# Fitting a Helical Minibinder to DprA

A site that mixes greasy patches with charged side chains poses a chemical problem: a binder must cover the nonpolar surface without stranding polar groups away from water. Such a site was presented by DNA-protecting protein DprA from Weissella, and the binder was a 66-residue minibinder with three helices.

Target sequence: MKQRDFLLWLLLVPGVGIVGRTRVWEYMVAHGLNELSIQEVHQLAGVPQQQRASSRVFCQSDVATRQFEKLKTTHYVTIADEEYPTWLAEIDCPPVVLFYQGNFLFARYPGVAIVGTREMSSYGEQIVKGFVPAFVDAGIITISGLATGIDEAVHRETLAHHGATVGVIGTGLEVAYPRRRDGLQSQVVESGVVVSEYLPWVGPAKHQFPERNRIIAGLCAACLVVEAKNRSGSLITANLALAANRDIYAVPGRIDTMLSGGTNALIAAGAIPALTPADIINNSF

Starting binder: MRFSRRRRYRRRLFLGMSPRKQRLFQFLMELVMEMLEDGDDDYDGDFYDYMYEIYGDFLYIIRERR

Predicted structure:
């Protein structure tokens, strides 16, 4: 079995999450292995003892076999593949498999992650409309999560300016979530790429969105937070990007504006204020 | 206790950050830990265990430099 086939199969093993998959992969690399037994996988991933028997039974089932054969016909890149993005492989707990729609080449080079509130103001919209064309003109790929608000504005503005954009989602690629995203996702696929760590049929769960944010962070050289409240999930993405030693930028706003509370706090704590697109283009690219 | 490759990586990463990045990272780490502690108990899975384990390692590394 090739390493890439084993990593794909590993996604089907019940009880093994992102930490467990990382531990398995690191062990395979350290020992030059192409595969492991289910018992070795369970031990390395730390699967609770009471779960191991049912996990093994599923892995031997006809359902698991059919799911594996279906996965082998999808479009995916594994961390064992030459085309896997080098910068992404360096983060803590990198995805061992990424499924994709569109042209994966756009995910191979570091871009600018642009994130923010789902409740975008006219100010946030104006910032996106001013910054994104400059990134496109500089040959910089935009990266966001296909959420409403800032994410959506980033993708739409990149496409309107004929640039390439990367969408990173927290569900399987076959799942429409939220419903409006289907139209935007198709448009991104036509001129960019949409990627997911999740099996194609996996629906949303709360923990999946912070997990997804680490991939946004890992694909970037710089992370720009456009608008965020003091305790916004966009600050988690900024933190994950910083943990990967990327540059963190934030758009300043009025001190009496809730949607700039998080961005102003980032600046006060040491993030680089983004006053013009050149601040990012010239210092991080 | 077994010393992991990941803890050595995290140490090298943090020490390689500029002082500005180190201060920002410490601020964000503390904020994110508060957000996770105050968050919805319905969050489950590996990612929360990963975040708590990782931030523990970084807090340990930061305190060693004092």
């Amino acid at each position: 079995m090739k390493q890439r086939d084993f990593l794909l199969w590993l996604l089907l093993v019940p009880g093994v999450g992102i930490v467990g998959r990382t531990r398995v992969w690191e062990y395979m690399v350290a020992h030059g292995l192409n595969e492991l037994s289910i018992q070795e996988v369970h031990q390395l991933a730390g699967v609770p003892q009471q779960q191991r028997a049912s996990s093994r039974v599923f892995c031997q089932s006809d359902v698991a076999t059919r799911q594996f054969e279906k996965l082998k016909t999808t479009h995916y890149v594994t961390i064992a593949d030459e085309e896997y993005p080098t910068w992404l492989a360096e983060i803590d707990c990198p995805p061992v498999v990424l499924f994709y729609q569109g042209n994966f080449l756009f995910a191979r080079y570091p871009g600018v992650a642009i994130v923010g509130t789902r409740e975008m103001s006219s100010y946030g919209e104006q910032i996106v409309k001013g910054f994104v064309p400059a990134f496109v003109d500089a040959g910089i790929i935009t990266i966001s999560g296909l959420a409403t608000g800032i994410d959506e504005a980033v993708h739409r503005e990149t496409l309107a300016h004929h640039g390439a954009t990367v969408g990173v989602i927290g569900t399987g690629l076959e799942v429409a979530y939220p419903r409006r995203r289907d139209g935007l996702q198709s448009q991104v696929v036509e001129s960019g790429v949409v990627v997911s760590e999740y099996l194609p049929w996996v629906g949303p769960a709360k923990h999946q969105f912070p997990e997804r944010n680490r991939i946004i962070a890992g694909l970037c050289a710089a992370c720009l937070v456009v608008e965020a409240k003091n305790r916004s999930g966009s600050l988690i993405t900024a933190n994950l990007a910083l943990a990967a030693n990327r540059d963190i930028y934030a758009v300043p706003g009025r001190i009496d504006t809730m949607l700039s509370g998080g961005t102003n706090a980032l600046i006060a704590a040491g993030a680089i204020p983004a006053l013009t697109p050149a601040d990012i283009i010239n210092n991080s690219f | 206790m077994r010393f992991s490759r990941r803890r050595r990586y995290r140490r090298r990463l943090f020490l390689g950050m500029s002082p500005r990045k180190q201060r920002l990272f410490q601020f964000l780490m503390e904020l994110v830990m508060e957000m996770l502690e105050d968050g919805d108990d319905d969050y489950d899975g590996d990612f929360y265990d990963y975040m708590y384990e990782i931030y523990g390692d970084f807090l340990y590394i930061i305190r060693e430099r004092r």

All structures and binding effects described here were computed, not measured. Each round tested a substitution on the incumbent, the best design up to that point.

## The second helix and the loop beyond it

Round 1 introduced F25D, and the predicted hold on the target became looser. Phe25, in the binder's second helix, had rested against the target's Leu242 and Ala243. The aspartate variant could not be placed reliably, plausibly because a short, charged side chain is a poor partner for two nonpolar residues.

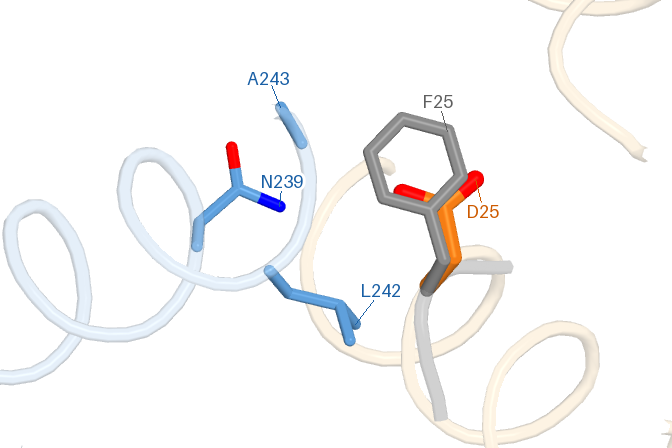
F25D beside the target's Asn239, Leu242 and Ala243, with the old side chain gray, the new one orange and target residues blue. Here and below, any dashes link polar atoms that lie close in one sampled model; the text follows the consensus of the predictions, so the two can differ.

In round 2, D40E was predicted to be roughly binding-neutral. Asp40, in the loop after the second helix, had formed a salt bridge with the target's Lys206, whereas glutamate found no lasting partner. That ion pair apparently contributed little, and the incumbent stayed.

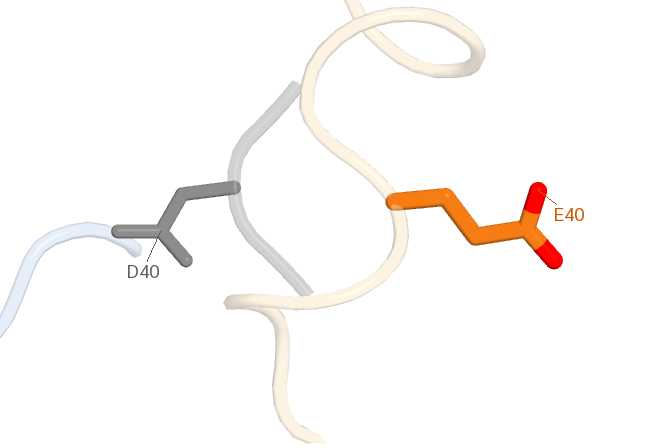
D40E, with the old binder overlaid on the new pose and no target residue near enough to draw.

Round 3 set K21V against the incumbent, and its computed binding was inferior. Lys21 of the second helix had lain against the target's Leu242, hydrogen-bonded to Asn245 and paired with Asp247. Valine kept only the Leu242 contact, and the binder's Leu28 also lost the target's Ala238. Lysine probably suited this spot because it combines a greasy stem with a polar tip.

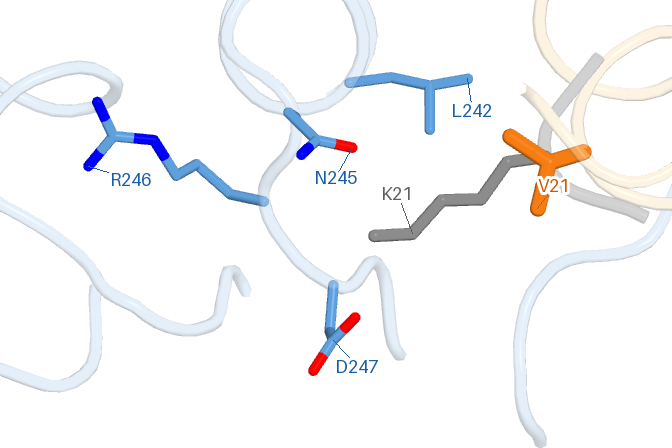
K21V with the target's Leu242, Asn245, Arg246 and Asp247.

The substitution in round 4 was F25Y, which loosened the modelled hold. Tyrosine adds only a hydroxyl to phenylalanine, yet no dependable pose emerged. Together with the aspartate result, this suggested that the target's Leu242 and Ala243 disfavored polar groups, although the extra length may also have mattered.

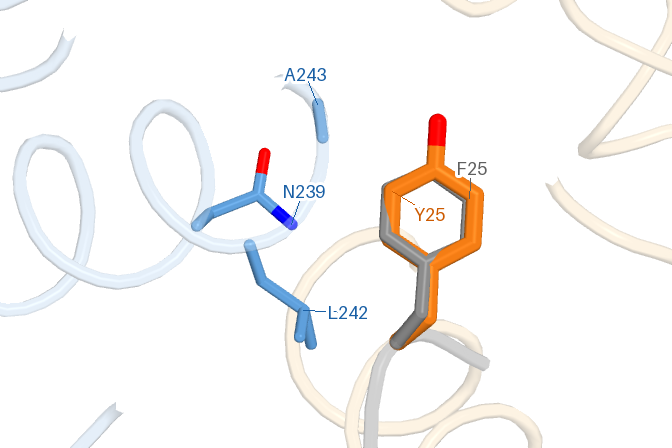
F25Y near the target's Asn239, Leu242 and Ala243.

For this binder, M29K in round 5 was predicted to hinder binding. Methionine and lysine alike only grazed the target's Asn239 from the second helix, so the contacts did not explain the loss.

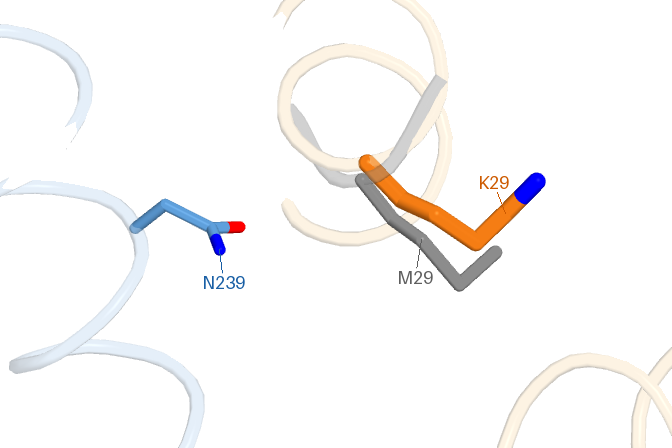
M29K next to the target's Asn239.

## The surface around the target's Gly270

Round 6 compared L24H with the incumbent and found its predicted binding inferior. Leu24 of the second helix had nestled among the target's Leu242, Ile248, Ala269, Gly270 and Ala271. With histidine, the binder's placement became uncertain. This nonpolar pocket probably offered the ring nitrogens little to replace their hydrogen bonds with water.

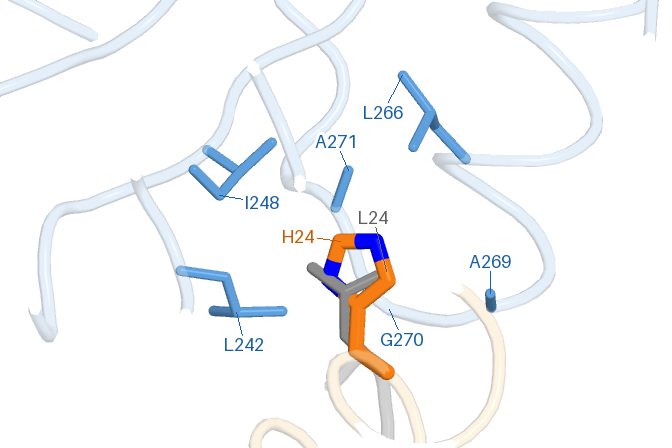
L24H among the target's Leu242, Ile248, Leu266, Ala269, Gly270 and Ala271.

L24V followed in round 7, leaving the computed hold neither clearly tighter nor looser. The shorter valine retained the target's Leu242, Gly270 and Ala271 but no longer reached Ile248 or Ala269. Elsewhere, the binder's Phe25 gained the target's Asn239, while its Leu13 lost Asn245. The pocket seemed to tolerate a smaller nonpolar occupant, but Leu24 was kept.

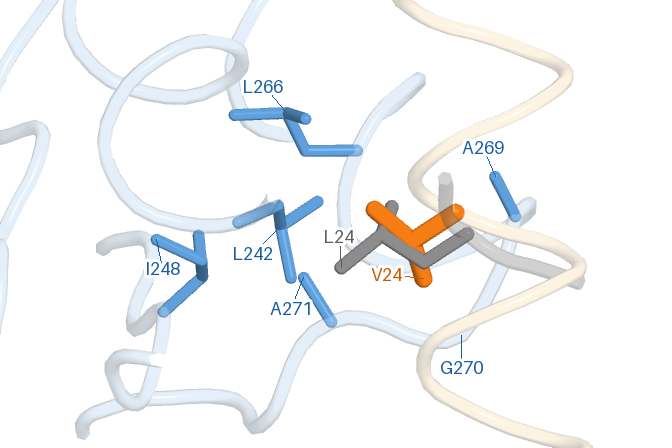
L24V in the pocket formed by the target's Leu242, Ile248, Leu266 and Ala269 to Ala271.

In round 8, R20Q made little difference to predicted binding and was not adopted. Arg20, early in the second helix, had hydrogen-bonded to the target's backbone at Gly270 and Ala271 and leaned on Gly270 and Ile272. Glutamine preserved only the Gly270 interactions. The backbone of the binder's Met29 also gained a hydrogen bond to the target's Asn239, while its Glu53 lost a salt bridge to the target's Arg23. A positive charge appeared unnecessary at position 20.

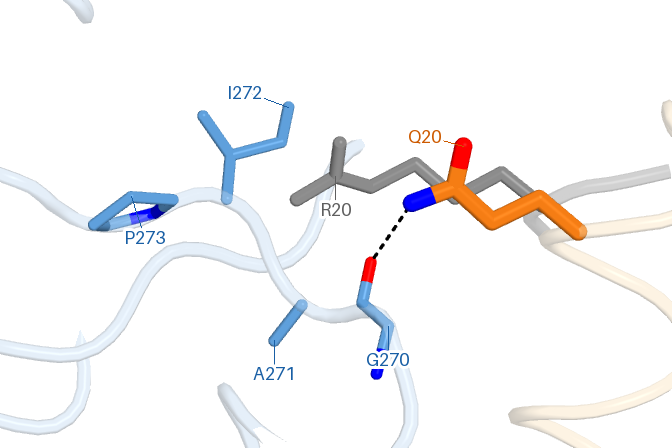
R20Q alongside the target's Gly270, Ala271, Ile272 and Pro273.

The R20W variant of round 9 was computed to bind less well than the incumbent, and it yielded no trustworthy pose. Arginine and glutamine are flexible enough to steer a polar tip toward the target's backbone, which a bulky, rigid indole may have been unable to do.

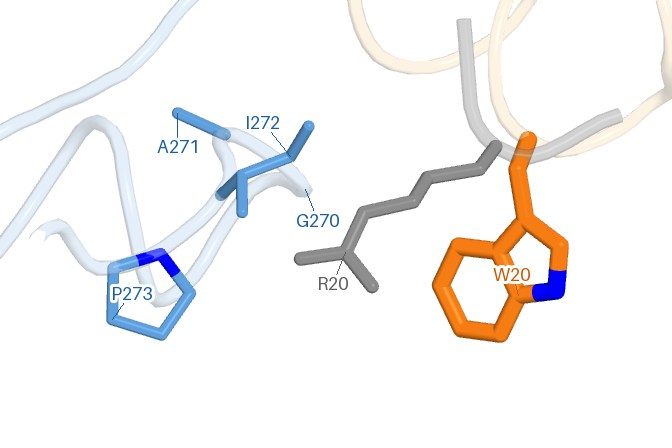
R20W overlaid on the earlier design's pose, with the target's Gly270 to Pro273.

## Charged edges and the nonpolar center

Round 10 brought E53N, and the predicted hold was essentially unchanged. Glu53, in the third helix, had paired with the target's Arg23, whereas asparagine merely brushed Val19 and Arg23. This salt bridge also looked dispensable, and the incumbent remained.

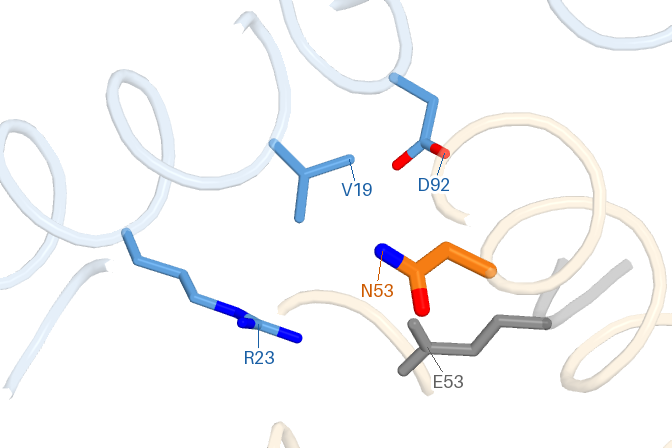
E53N near the target's Val19, Arg23 and Asp92.

In round 11, L24F was predicted to help binding, and the variant became the incumbent. Phenylalanine kept all of leucine's partners and added the target's Leu266, suggesting that a larger nonpolar side chain filled the pocket more completely.

Other contacts shifted too. The binder's Arg6 gained the target's Asp92 and a hydrogen bond to the Ile91 backbone, and its Phe47 reached Arg214. Meanwhile, the binder's Arg20 let go of the target's Gly270, and its Lys21 lost the Asp247 salt bridge, so the gain needed neither.

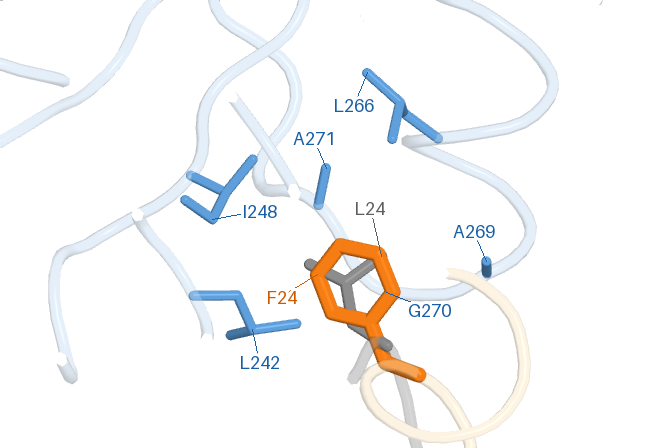
L24F surrounded by the target's Leu242, Ile248, Leu266, Ala269, Gly270 and Ala271.

Set against this new incumbent in round 12, E34I showed far inferior predicted binding. Glu34, late in the second helix, had formed a salt bridge with the target's Arg231, and the isoleucine variant had no credible pose. Removing an acid beside that arginine may have been costly, though a greasy, branched residue could also have disturbed the helix.

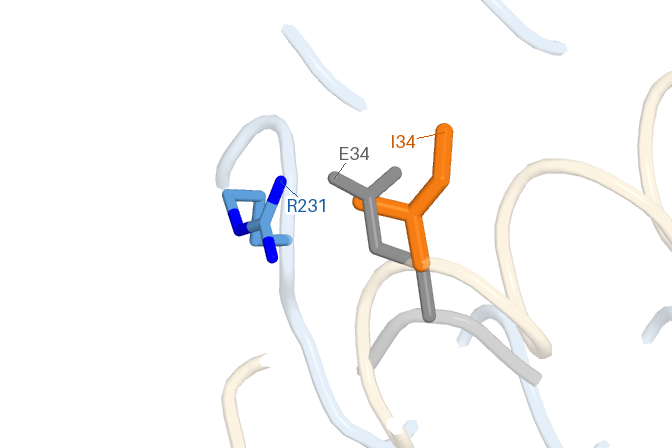
E34I with the target's Arg231.

Round 13 made the neighboring substitution M35Y, and the modelled hold became far looser. Met35 had fitted against the target's Arg231, Ser232 and Ile236, while tyrosine left the binding arrangement unresolved. A stiff ring with a polar tip was probably a poor replacement for a pliable nonpolar chain.

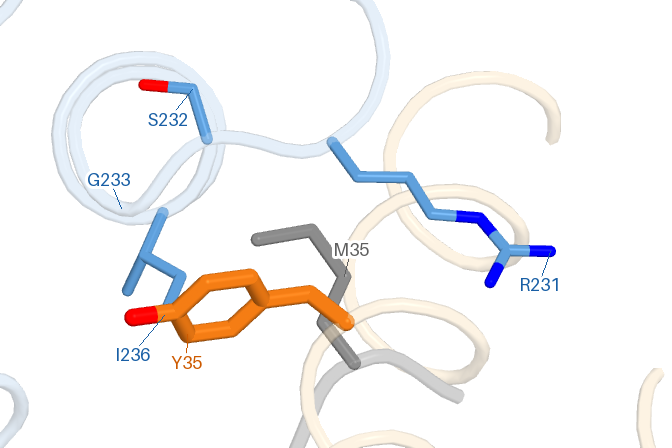
M35Y beside the target's Arg231, Ser232, Gly233 and Ile236.

F25L, in round 14, was expected from the calculation to aid binding and was carried forward. Leucine touched the same target residues as phenylalanine, Leu242 and Ala243. The binder's Tyr9, Leu13 and Asp46 gained contacts with the target's Glu90, Ala244 and Ile18 backbone, respectively, while its Phe47 lost Arg214. Unlike aspartate or tyrosine, leucine kept the patch nonpolar, and its smaller size may have let the binder settle better.

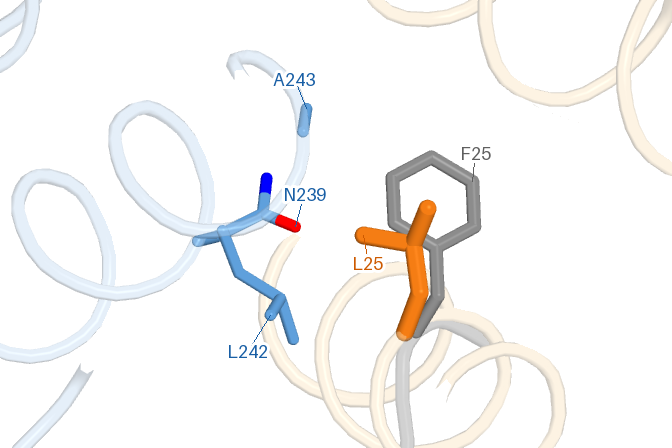
F25L against the target's Asn239, Leu242 and Ala243.

## Around the third helix and the end of the second

Round 15 matched D44S against the incumbent, and its computed binding was superior, so it took over. Neither aspartate nor serine at this loop position touched the target consistently. Nearby, the binder's Asp41 came to rest on the target's Lys206 as Asp40 lost its salt bridge there. The benefit was presumably indirect, perhaps from easing repulsion within a very acidic loop.

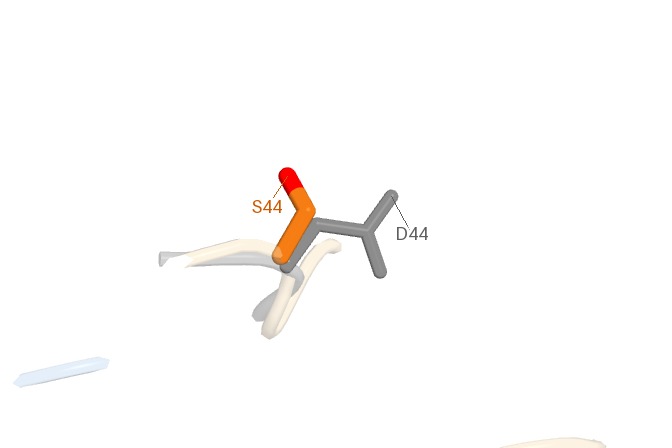
D44S, with no target residue close enough to be shown.

With M35R in round 16, the predicted hold was far looser. Arginine hydrogen-bonded to the backbone of the target's Arg231 but gave up methionine's packing against Arg231 and Ile236, and the binder's Asp41 lost the target's Lys206. Like tyrosine, it brought bulk and polarity to a spot that seemed to need neither, and it also placed two positive charges close together.

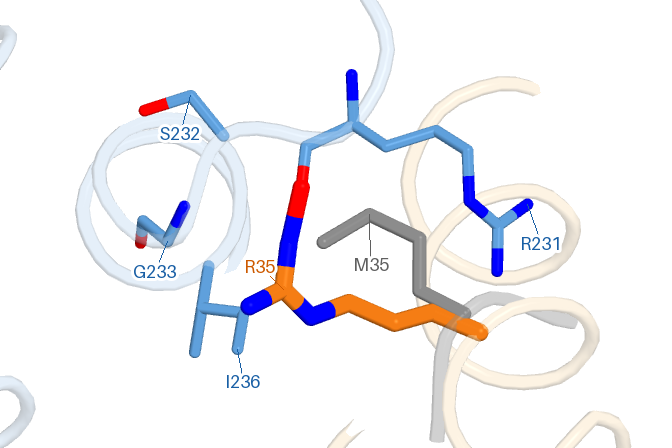
M35R near the target's Arg231, Ser232, Gly233 and Ile236.

In round 17, Y50S helped predicted binding and was retained. Tyr50 of the third helix had pressed on the target's Val19, Asp92 and Cys93, while serine only skimmed Val19 and Cys93. However, the binder's Tyr48 now packed against the target's His207 and hydrogen-bonded to its backbone. The backbone of the binder's Met29 bonded to the target's Asn239, and Phe47 left the target's Pro210. Removing the ring may have allowed the helix to reseat.

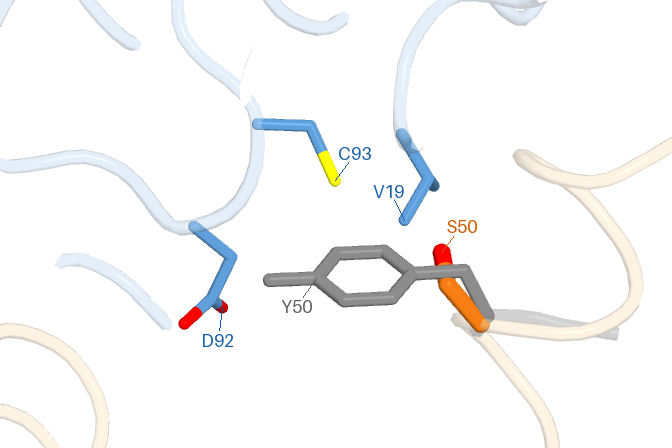
Y50S with the target's Val19, Asp92 and Cys93.

## The assembled interface

The best design carried L24F+F25L+D44S+Y50S. It was predicted to bind far better than the starting binder, with a confidently modelled interface.

Final binder: MRFSRRRRYRRRLFLGMSPRKQRFLQFLMELVMEMLEDGDDDYSGDFYDSMYEIYGDFLYIIRERR

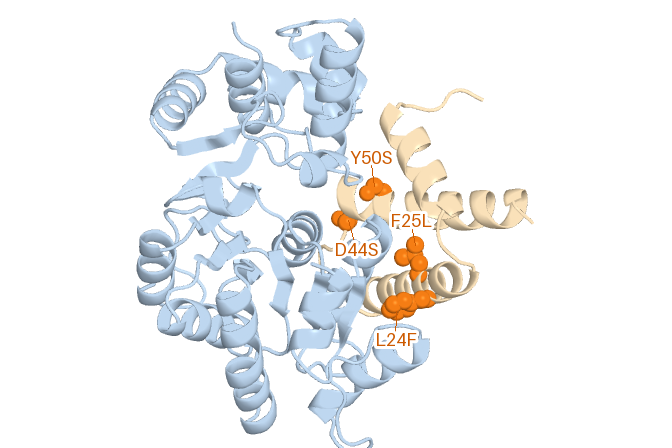
The whole final complex, with the target pale blue, the binder pale orange and side chains that differ from the start as orange spheres.

The predictions favored a nonpolar face on the binder's second helix: phenylalanine at 24 in the pocket lined by the target's Leu242, Ile248 and Leu266, leucine at 25 over Leu242 and Ala243, and methionine at 35 against Ile236. The binder's Leu28 and Val32 completed this face but were never varied.

Around that core, the models preferred lysine at binder position 21 near the target's Asn245, a flexible polar residue at 20, methionine over lysine at 29 and glutamate over isoleucine at 34. Serine was favored at 44 and 50, with the binder's Asp46, Phe47 and Tyr48 anchoring the third helix near the target's Ile18 and His207. The starting salt bridges from binder positions 40 and 53 appeared optional. The predictions argued against polar or charged side chains at 24, 25 and 35, tryptophan at 20, and short or branched nonpolar replacements at 21 and 34.